The starting design is an antibody Fv set against a heterodisulfide reductase subunit A-like protein from Methanomicrobiales. Every structure and every effect on binding here is computed rather than measured.

Target: MEISPSPSILMEVYIDRVFCNGCGTCEEMCSMGVFQVNHRTHKAEAIRPQLCIGCFKCREFCPTQAIAPRWIMRVS

Starting design: VH: QVQLVQSGAEVKKPGASVKVSCKAFGYDFTRRAIHWVRQAPGQGLEWVGWIYGGTGMTNYAQKFQGRVTMTRDTSISTAYMELSRLRSDDTAVYYCARLPKLLSSPAIWGQGTMVTVSS VL: DIQMTQSPSSVSASVGDRVTIACRASESVFDALNWYQQRPGKAPQLLIYAASNLQSGVPSRFSGSGSGTDFTLTINSLQPEDFATYYCQQDFSFPYTFGGGTKLEIK

Co-folded model of the target and the binder:
Amino acid sequence: MEISPSPSILMEVYIDRVFCNGCGTCEEMCSMGVFQVNHRTHKAEAIRPQLCIGCFKCREFCPTQAIAPRWIMRVS
Amino acid sequence: QVQLVQSGAEVKKPGASVKVSCKAFGYDFTRRAIHWVRQAPGQGLEWVGWIYGGTGMTNYAQKFQGRVTMTRDTSISTAYMELSRLRSDDTAVYYCARLPKLLSSPAIWGQGTMVTVSS
Amino acid sequence: DIQMTQSPSSVSASVGDRVTIACRASESVFDALNWYQQRPGKAPQLLIYAASNLQSGVPSRFSGSGSGTDFTLTINSLQPEDFATYYCQQDFSFPYTFGGGTKLEIK
């Protein structure tokens, strides 16, 4: 059932590719498997952002502060 | 086939250091962390820290900061934990482990290394 | 540090019984909660990860539930091989921390 025009809350996972050094901390720490380091680019990617539980562990422990998970409100 | 194999038991005197090894088989060591967990006789489990195989980045529990050093050698897929200034309450079985992730490789534990600190 | 409190510290039960073990975190760990079984003289073995996900090869009589601060491990139809100590562990925040353990004794 679609609920419109009610707002919805989504988790967006942003990774700043300029600051990311591919260290793998976020991949290891995320128990939900949201992140993977791409071996070709040596940058983290949010490959399963829909599984994010909003714990913000990845932001807290990222050594270059490249990760910004956030809840966003979408108004349709 | 996936396995973590640790070095053998150690007996040490107070004030000495110990270095335990953990060799990984059956997976890409450089894509995962190795965690170290200890268990004193008759006691529960205590997390010591971790090292990421790819970069060597570490995080230690504050209790061990300044006494523990974790290193690795990617050429032989081996992690090391060195604990210095040993005291009798460091007597424990020390485990290395690859911890679980959702939709990823299963958890695996090494067989444990008994470290006994006695005068 | 996040403290993990397990209860009971020990339980005695018969084969076929249903056993529940509780784990409480001192602050929310969301779903970042694992359960381990440790048989005497052996390394721990993972039963449940991310609060409710059964590890491959673990019998379906084991289940996990809860989120936030309150978690439960349930063993339906207890078997003789389930004699062990059970630990919860949070992997939300460093330092990772374990519960004090629950020793399960089978009559």

Numbering is sequential along each chain. Binder residues are marked heavy or light, and unmarked residues belong to the target.

Heavy R31, heavy R32 and heavy K101 form salt bridges with the acidic pair E27 and E28. Heavy Y52 lies against C23 and G24, heavy L102 against M32, and heavy L103 against R48. Light F30, light F92 and light F94 together cover I53, C55, M29 and F61. Each variant is made from the parent, the best design so far.

## Variant 1: light F94->R

Relative to the parent, light F94->R is predicted to bind worse. The CDR-L3 phenylalanine rests on M29 and F61, a nonpolar patch that probably suits a charge poorly. The variant cannot be placed reliably on the target, so the arginine's contacts are unknown. The swap is dropped.

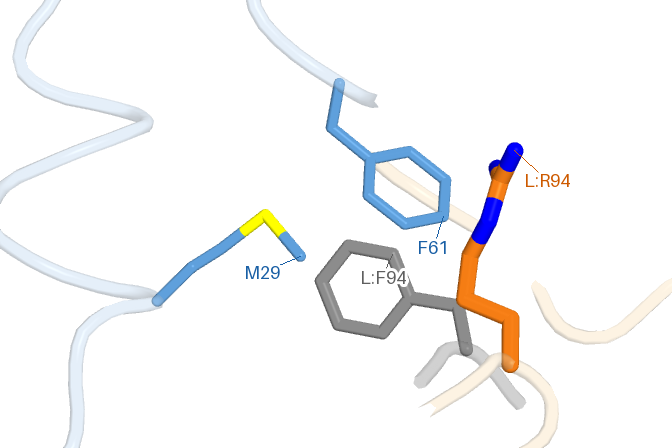
Light F94->R is laid onto the parent's pose, with the old side chain gray, the new one orange, and target M29 and F61 blue. Only one of the repeated predictions is pictured each time, with dashes for its possible hydrogen bonds; the text follows the consensus of the predictions, so the two can differ.

## Variant 2: heavy Y52->F

For heavy Y52->F, the computed binding verdict is strongly favorable. In CDR-H2, tyrosine contacts C23 and G24, whereas phenylalanine lies against G24, T25 and E28. Heavy K101 also gains a salt bridge to E28. Losing the hydroxyl may let the ring settle against the helix without burying a polar group. This variant becomes the parent.

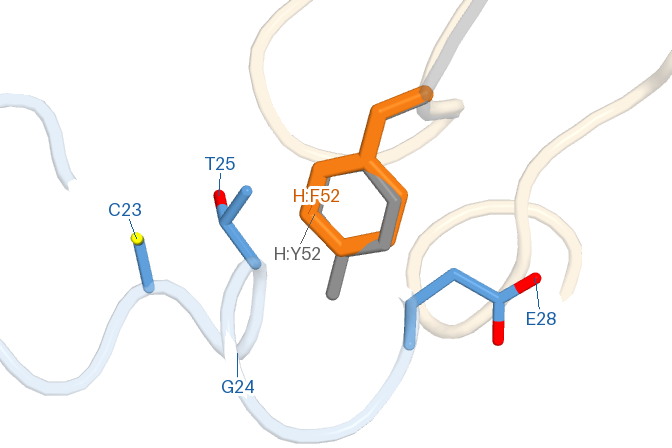
Heavy Y52->F appears with C23, G24, T25 and E28, the old binder laid onto the new pose.

## Variant 3: light F92->W

Predicted affinity after light F92->W turns out lower. Either ring at this CDR-L3 position covers I53, G54 and C55, and the backbone hydrogen bond to K57 persists. The contacts do not explain the loss, and phenylalanine stays.

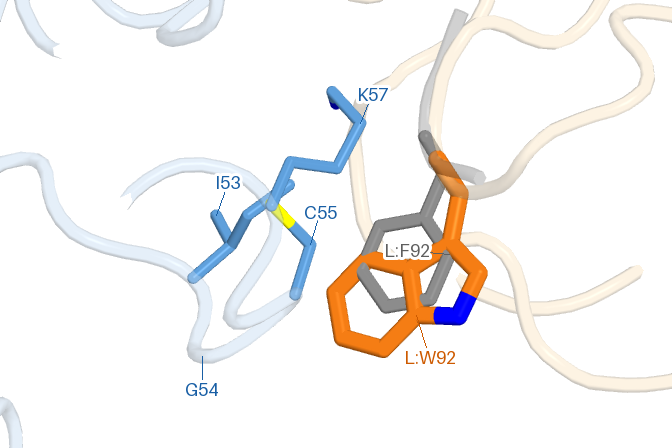
Light F92->W is shown with I53, G54, C55 and K57.

## Variant 4: light A32->L

Compared with the parent, light A32->L is expected to bind about the same. The CDR-L1 alanine only grazes I53, while leucine reaches S31, M32 and I53. Light Y96 gains a hydrogen bond to K57, but light F92 loses contact with G54. These changes may offset each other, and the swap is not kept.

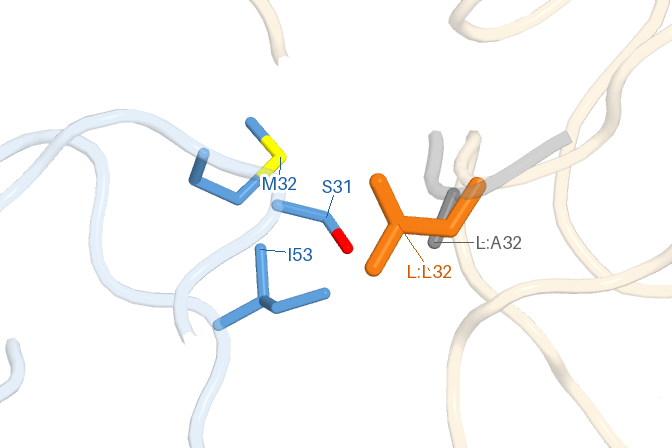
Light A32->L is drawn beside S31, M32 and I53.

## Variant 5: heavy A33->R

For heavy A33->R, the modelled verdict is unfavorable. The CDR-H1 alanine sits against E28 and hydrogen-bonds to it through the backbone. Arginine preserves this and adds a salt bridge to E28, a hydrogen bond to its backbone and contact with M29, while heavy T55 leaves C23. The bulk may displace neighboring residues at a cost the charge pairing cannot repay. Alanine stays.

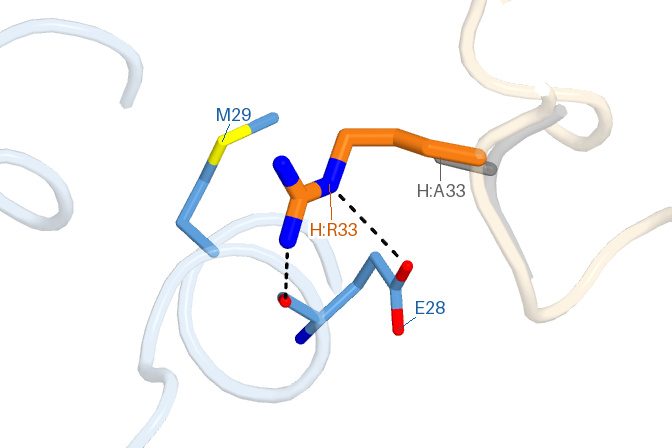
Heavy A33->R appears with E28 and M29.

## Variant 6: heavy L102->H

Computed affinity following heavy L102->H is essentially unchanged. Histidine keeps this CDR-H3 position against M32 but lacks leucine's backbone-to-backbone hydrogen bond with S31. The E27 salt bridge passes from heavy R31 to heavy K101, which loses its hydrogen bond to the E27 backbone, and heavy F52 picks up C23. The trade looks even, and leucine remains.

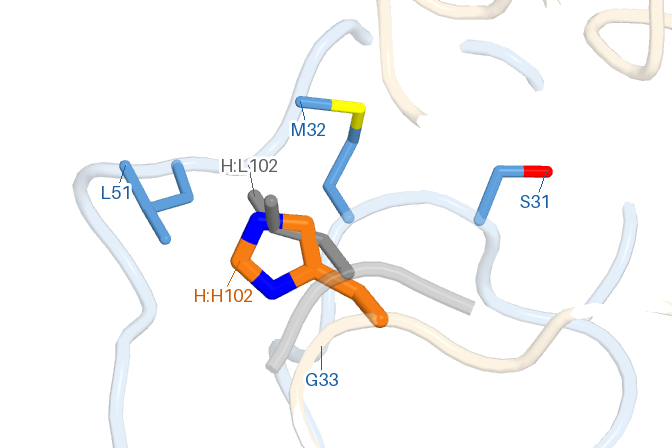
Heavy L102->H is shown among S31, M32, G33 and L51.

## Variant 7: light Y96->W

Against the parent, light Y96->W is predicted to bind worse. The CDR-L3 tyrosine brushes M29, S31 and K57. Tryptophan holds no consistent contact, and light D91 loses its backbone hydrogen bond to S31, suggesting that the larger ring disturbs the loop. The swap is dropped.

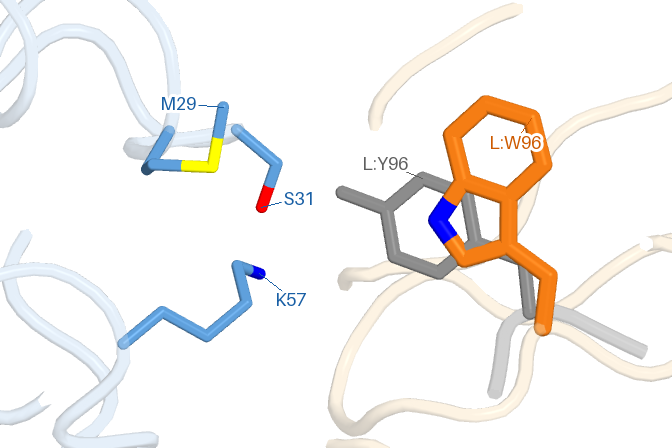
Light Y96->W is drawn with M29, S31 and K57.

## Variant 8: light D31->I

Looking at light D31->I, the predicted verdict is favorable. The CDR-L1 aspartate hardly reaches M32, while isoleucine settles against it. A hydrocarbon likely suits methionine better than a carboxylate does, enough to outweigh the lost backbone hydrogen bond from light D91 to S31. This variant is the new parent.

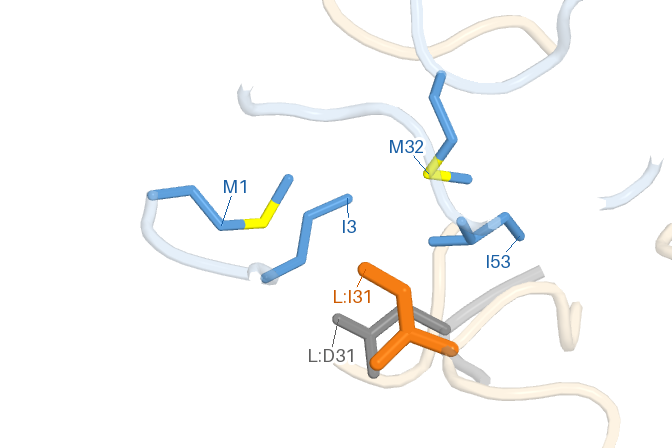
Light D31->I appears with M1, I3, M32 and I53.

## Variant 9: light A32->L beside light I31

Modelled affinity after light A32->L, now on the updated parent, comes out about unchanged. Leucine again extends a glancing contact with I53 to cover S31, M32 and I53. Light Y96 again bonds to K57, and light F92 leaves G54. The neighboring isoleucine does not seem to alter this trade, so alanine stays.

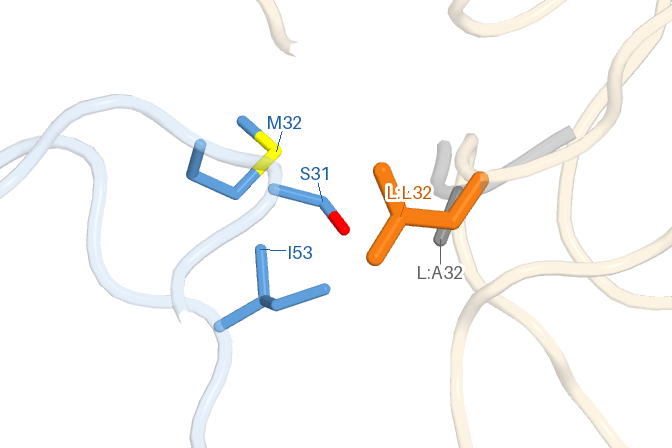
Light A32->L is shown with S31, M32 and I53.

## Variant 10: light I31->V

Relative to the parent, light I31->V is expected to bind about equally well. Both branched side chains rest on M32, which suggests that nonpolar character matters more here than isoleucine's extra carbon. The parent keeps isoleucine.

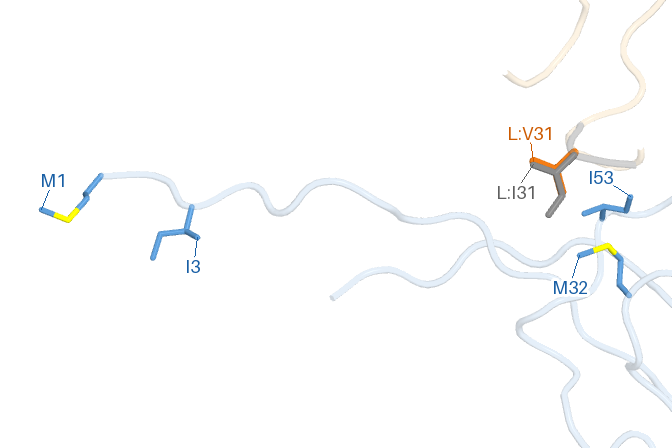
Light I31->V is drawn with M1, I3, M32 and I53.

## Variant 11: heavy L103->F

For heavy L103->F, the computed verdict is favorable. The CDR-H3 leucine contacts R48, while phenylalanine spans R48 and L51. A flat ring can lie well along arginine, and its reach probably buries more nonpolar surface at L51. The swap is carried forward.

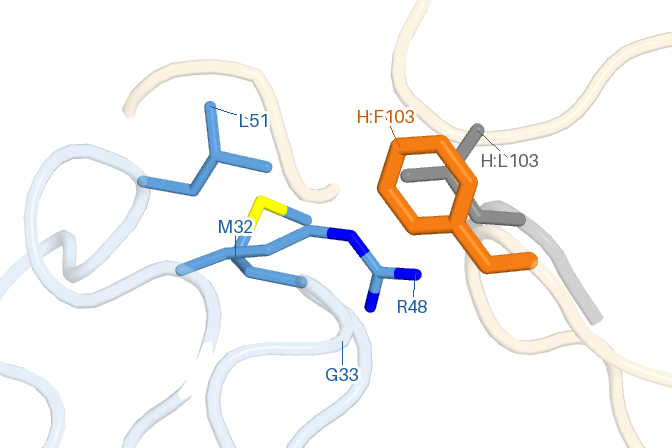
Heavy L103->F appears with M32, G33, R48 and L51.

## Variant 12: heavy F103->Y

Predicted affinity following heavy F103->Y stays about level. Tyrosine covers R48 and L51 just as phenylalanine does, so the ring appears to do the work and the hydroxyl is merely tolerated. Phenylalanine remains.

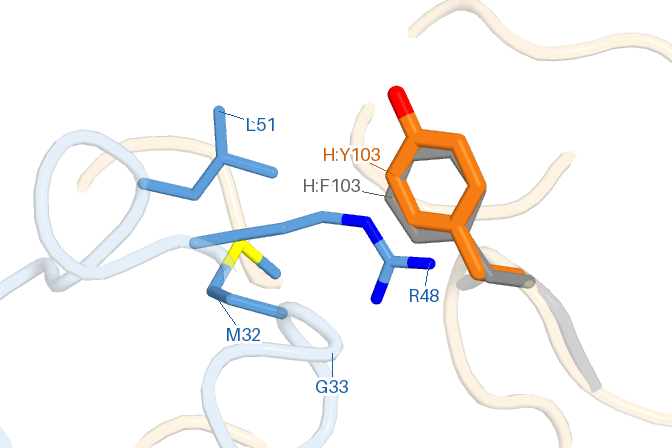
Heavy F103->Y is shown with M32, G33, R48 and L51.

## Variant 13: heavy R32->E

Compared with the parent, heavy R32->E is predicted to bind worse. The CDR-H1 arginine lies against E28 in a salt bridge. Glutamate puts a negative charge there instead, probably turning attraction into repulsion, and heavy K101 loses its hydrogen bond to the E27 backbone. Arginine stays.

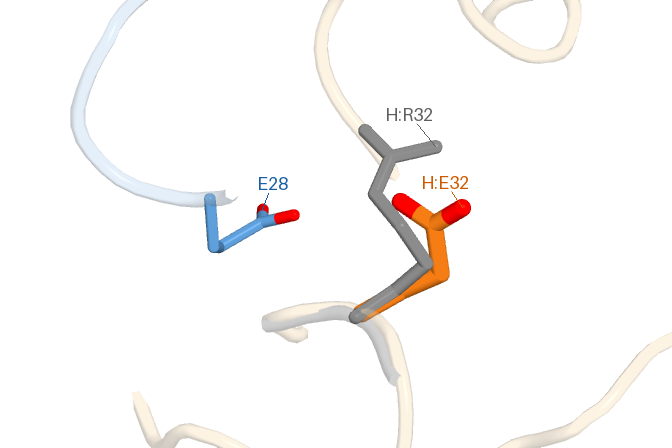
Heavy R32->E is drawn beside E28.

## Variant 14: heavy L102->N

Looking at heavy L102->N, the modelled verdict is unfavorable. Asparagine touches S31 and M32 but bonds to the S31 backbone through its side chain, where leucine uses its main chain. Heavy K101 gives up S31 and the E27 backbone bond for contact and a salt bridge with E27, and heavy F103 gains M32. Since histidine loses the main-chain bond without penalty, the likelier cost is a small polar amide against methionine. Leucine stays.

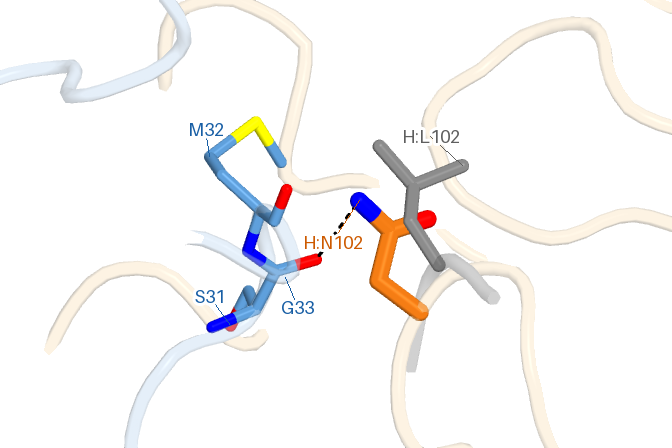
Heavy L102->N appears with S31, M32 and G33.

## Variant 15: light V29->L

Computed affinity after light V29->L turns out much the same. Either CDR-L1 side chain only skims I53, and light F92 loses contact with G54. The position seems too peripheral for extra bulk to help, and valine remains.

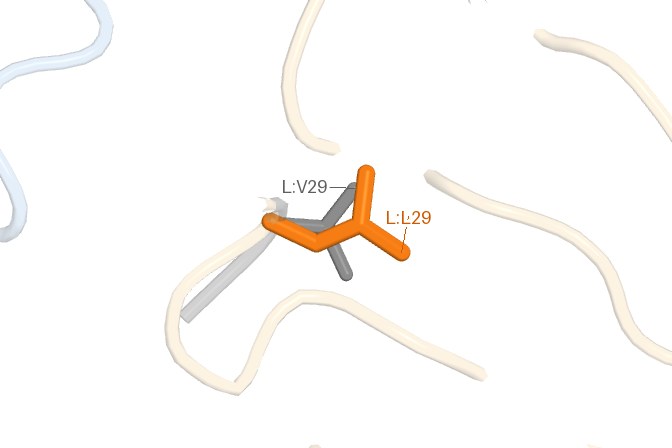
Light V29->L is shown with no target residue near enough to draw.

## The resulting design

The best design carries heavy Y52->F, light D31->I and heavy L103->F. It is predicted to bind far better than the start, and its interface is modelled with confidence.

Final design: VH: QVQLVQSGAEVKKPGASVKVSCKAFGYDFTRRAIHWVRQAPGQGLEWVGWIFGGTGMTNYAQKFQGRVTMTRDTSISTAYMELSRLRSDDTAVYYCARLPKLFSSPAIWGQGTMVTVSS VL: DIQMTQSPSSVSASVGDRVTIACRASESVFIALNWYQQRPGKAPQLLIYAASNLQSGVPSRFSGSGSGTDFTLTINSLQPEDFATYYCQQDFSFPYTFGGGTKLEIK

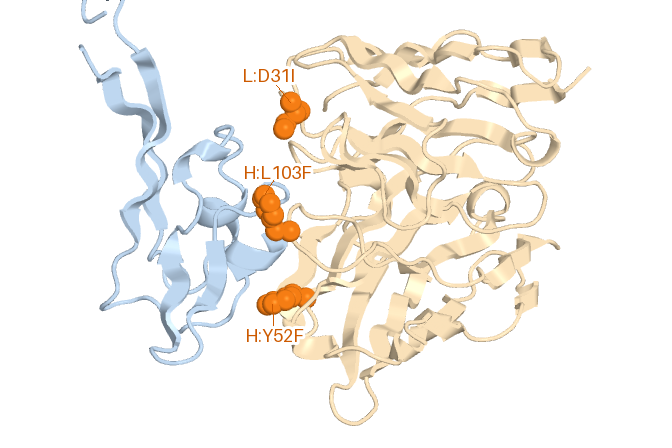
The whole complex shows the target in pale blue, the binder in pale orange, and the side chains that differ from the start as orange spheres.

At E27 and E28, the predictions favor positive partners, supplied by heavy R31, heavy R32 and heavy K101. Beside them, heavy 33 does better as alanine than arginine, and heavy 52 much better as phenylalanine than tyrosine.

Around M32, they favor nonpolar cover: isoleucine or valine at light 31, and leucine at heavy 102, where histidine is tolerated. R48 and L51 suit an aromatic ring at heavy 103, either phenylalanine or tyrosine. Light F92 covers I53 through C55, and light F94 shares M29 and F61 with heavy W50.

The predictions argue against an acid facing E28, arginine at light 94, asparagine at heavy 102, and tryptophan at light 92 or light 96. Leucine at light 29 or light 32 brings no clear gain, and added contacts alone do not ensure better predicted binding.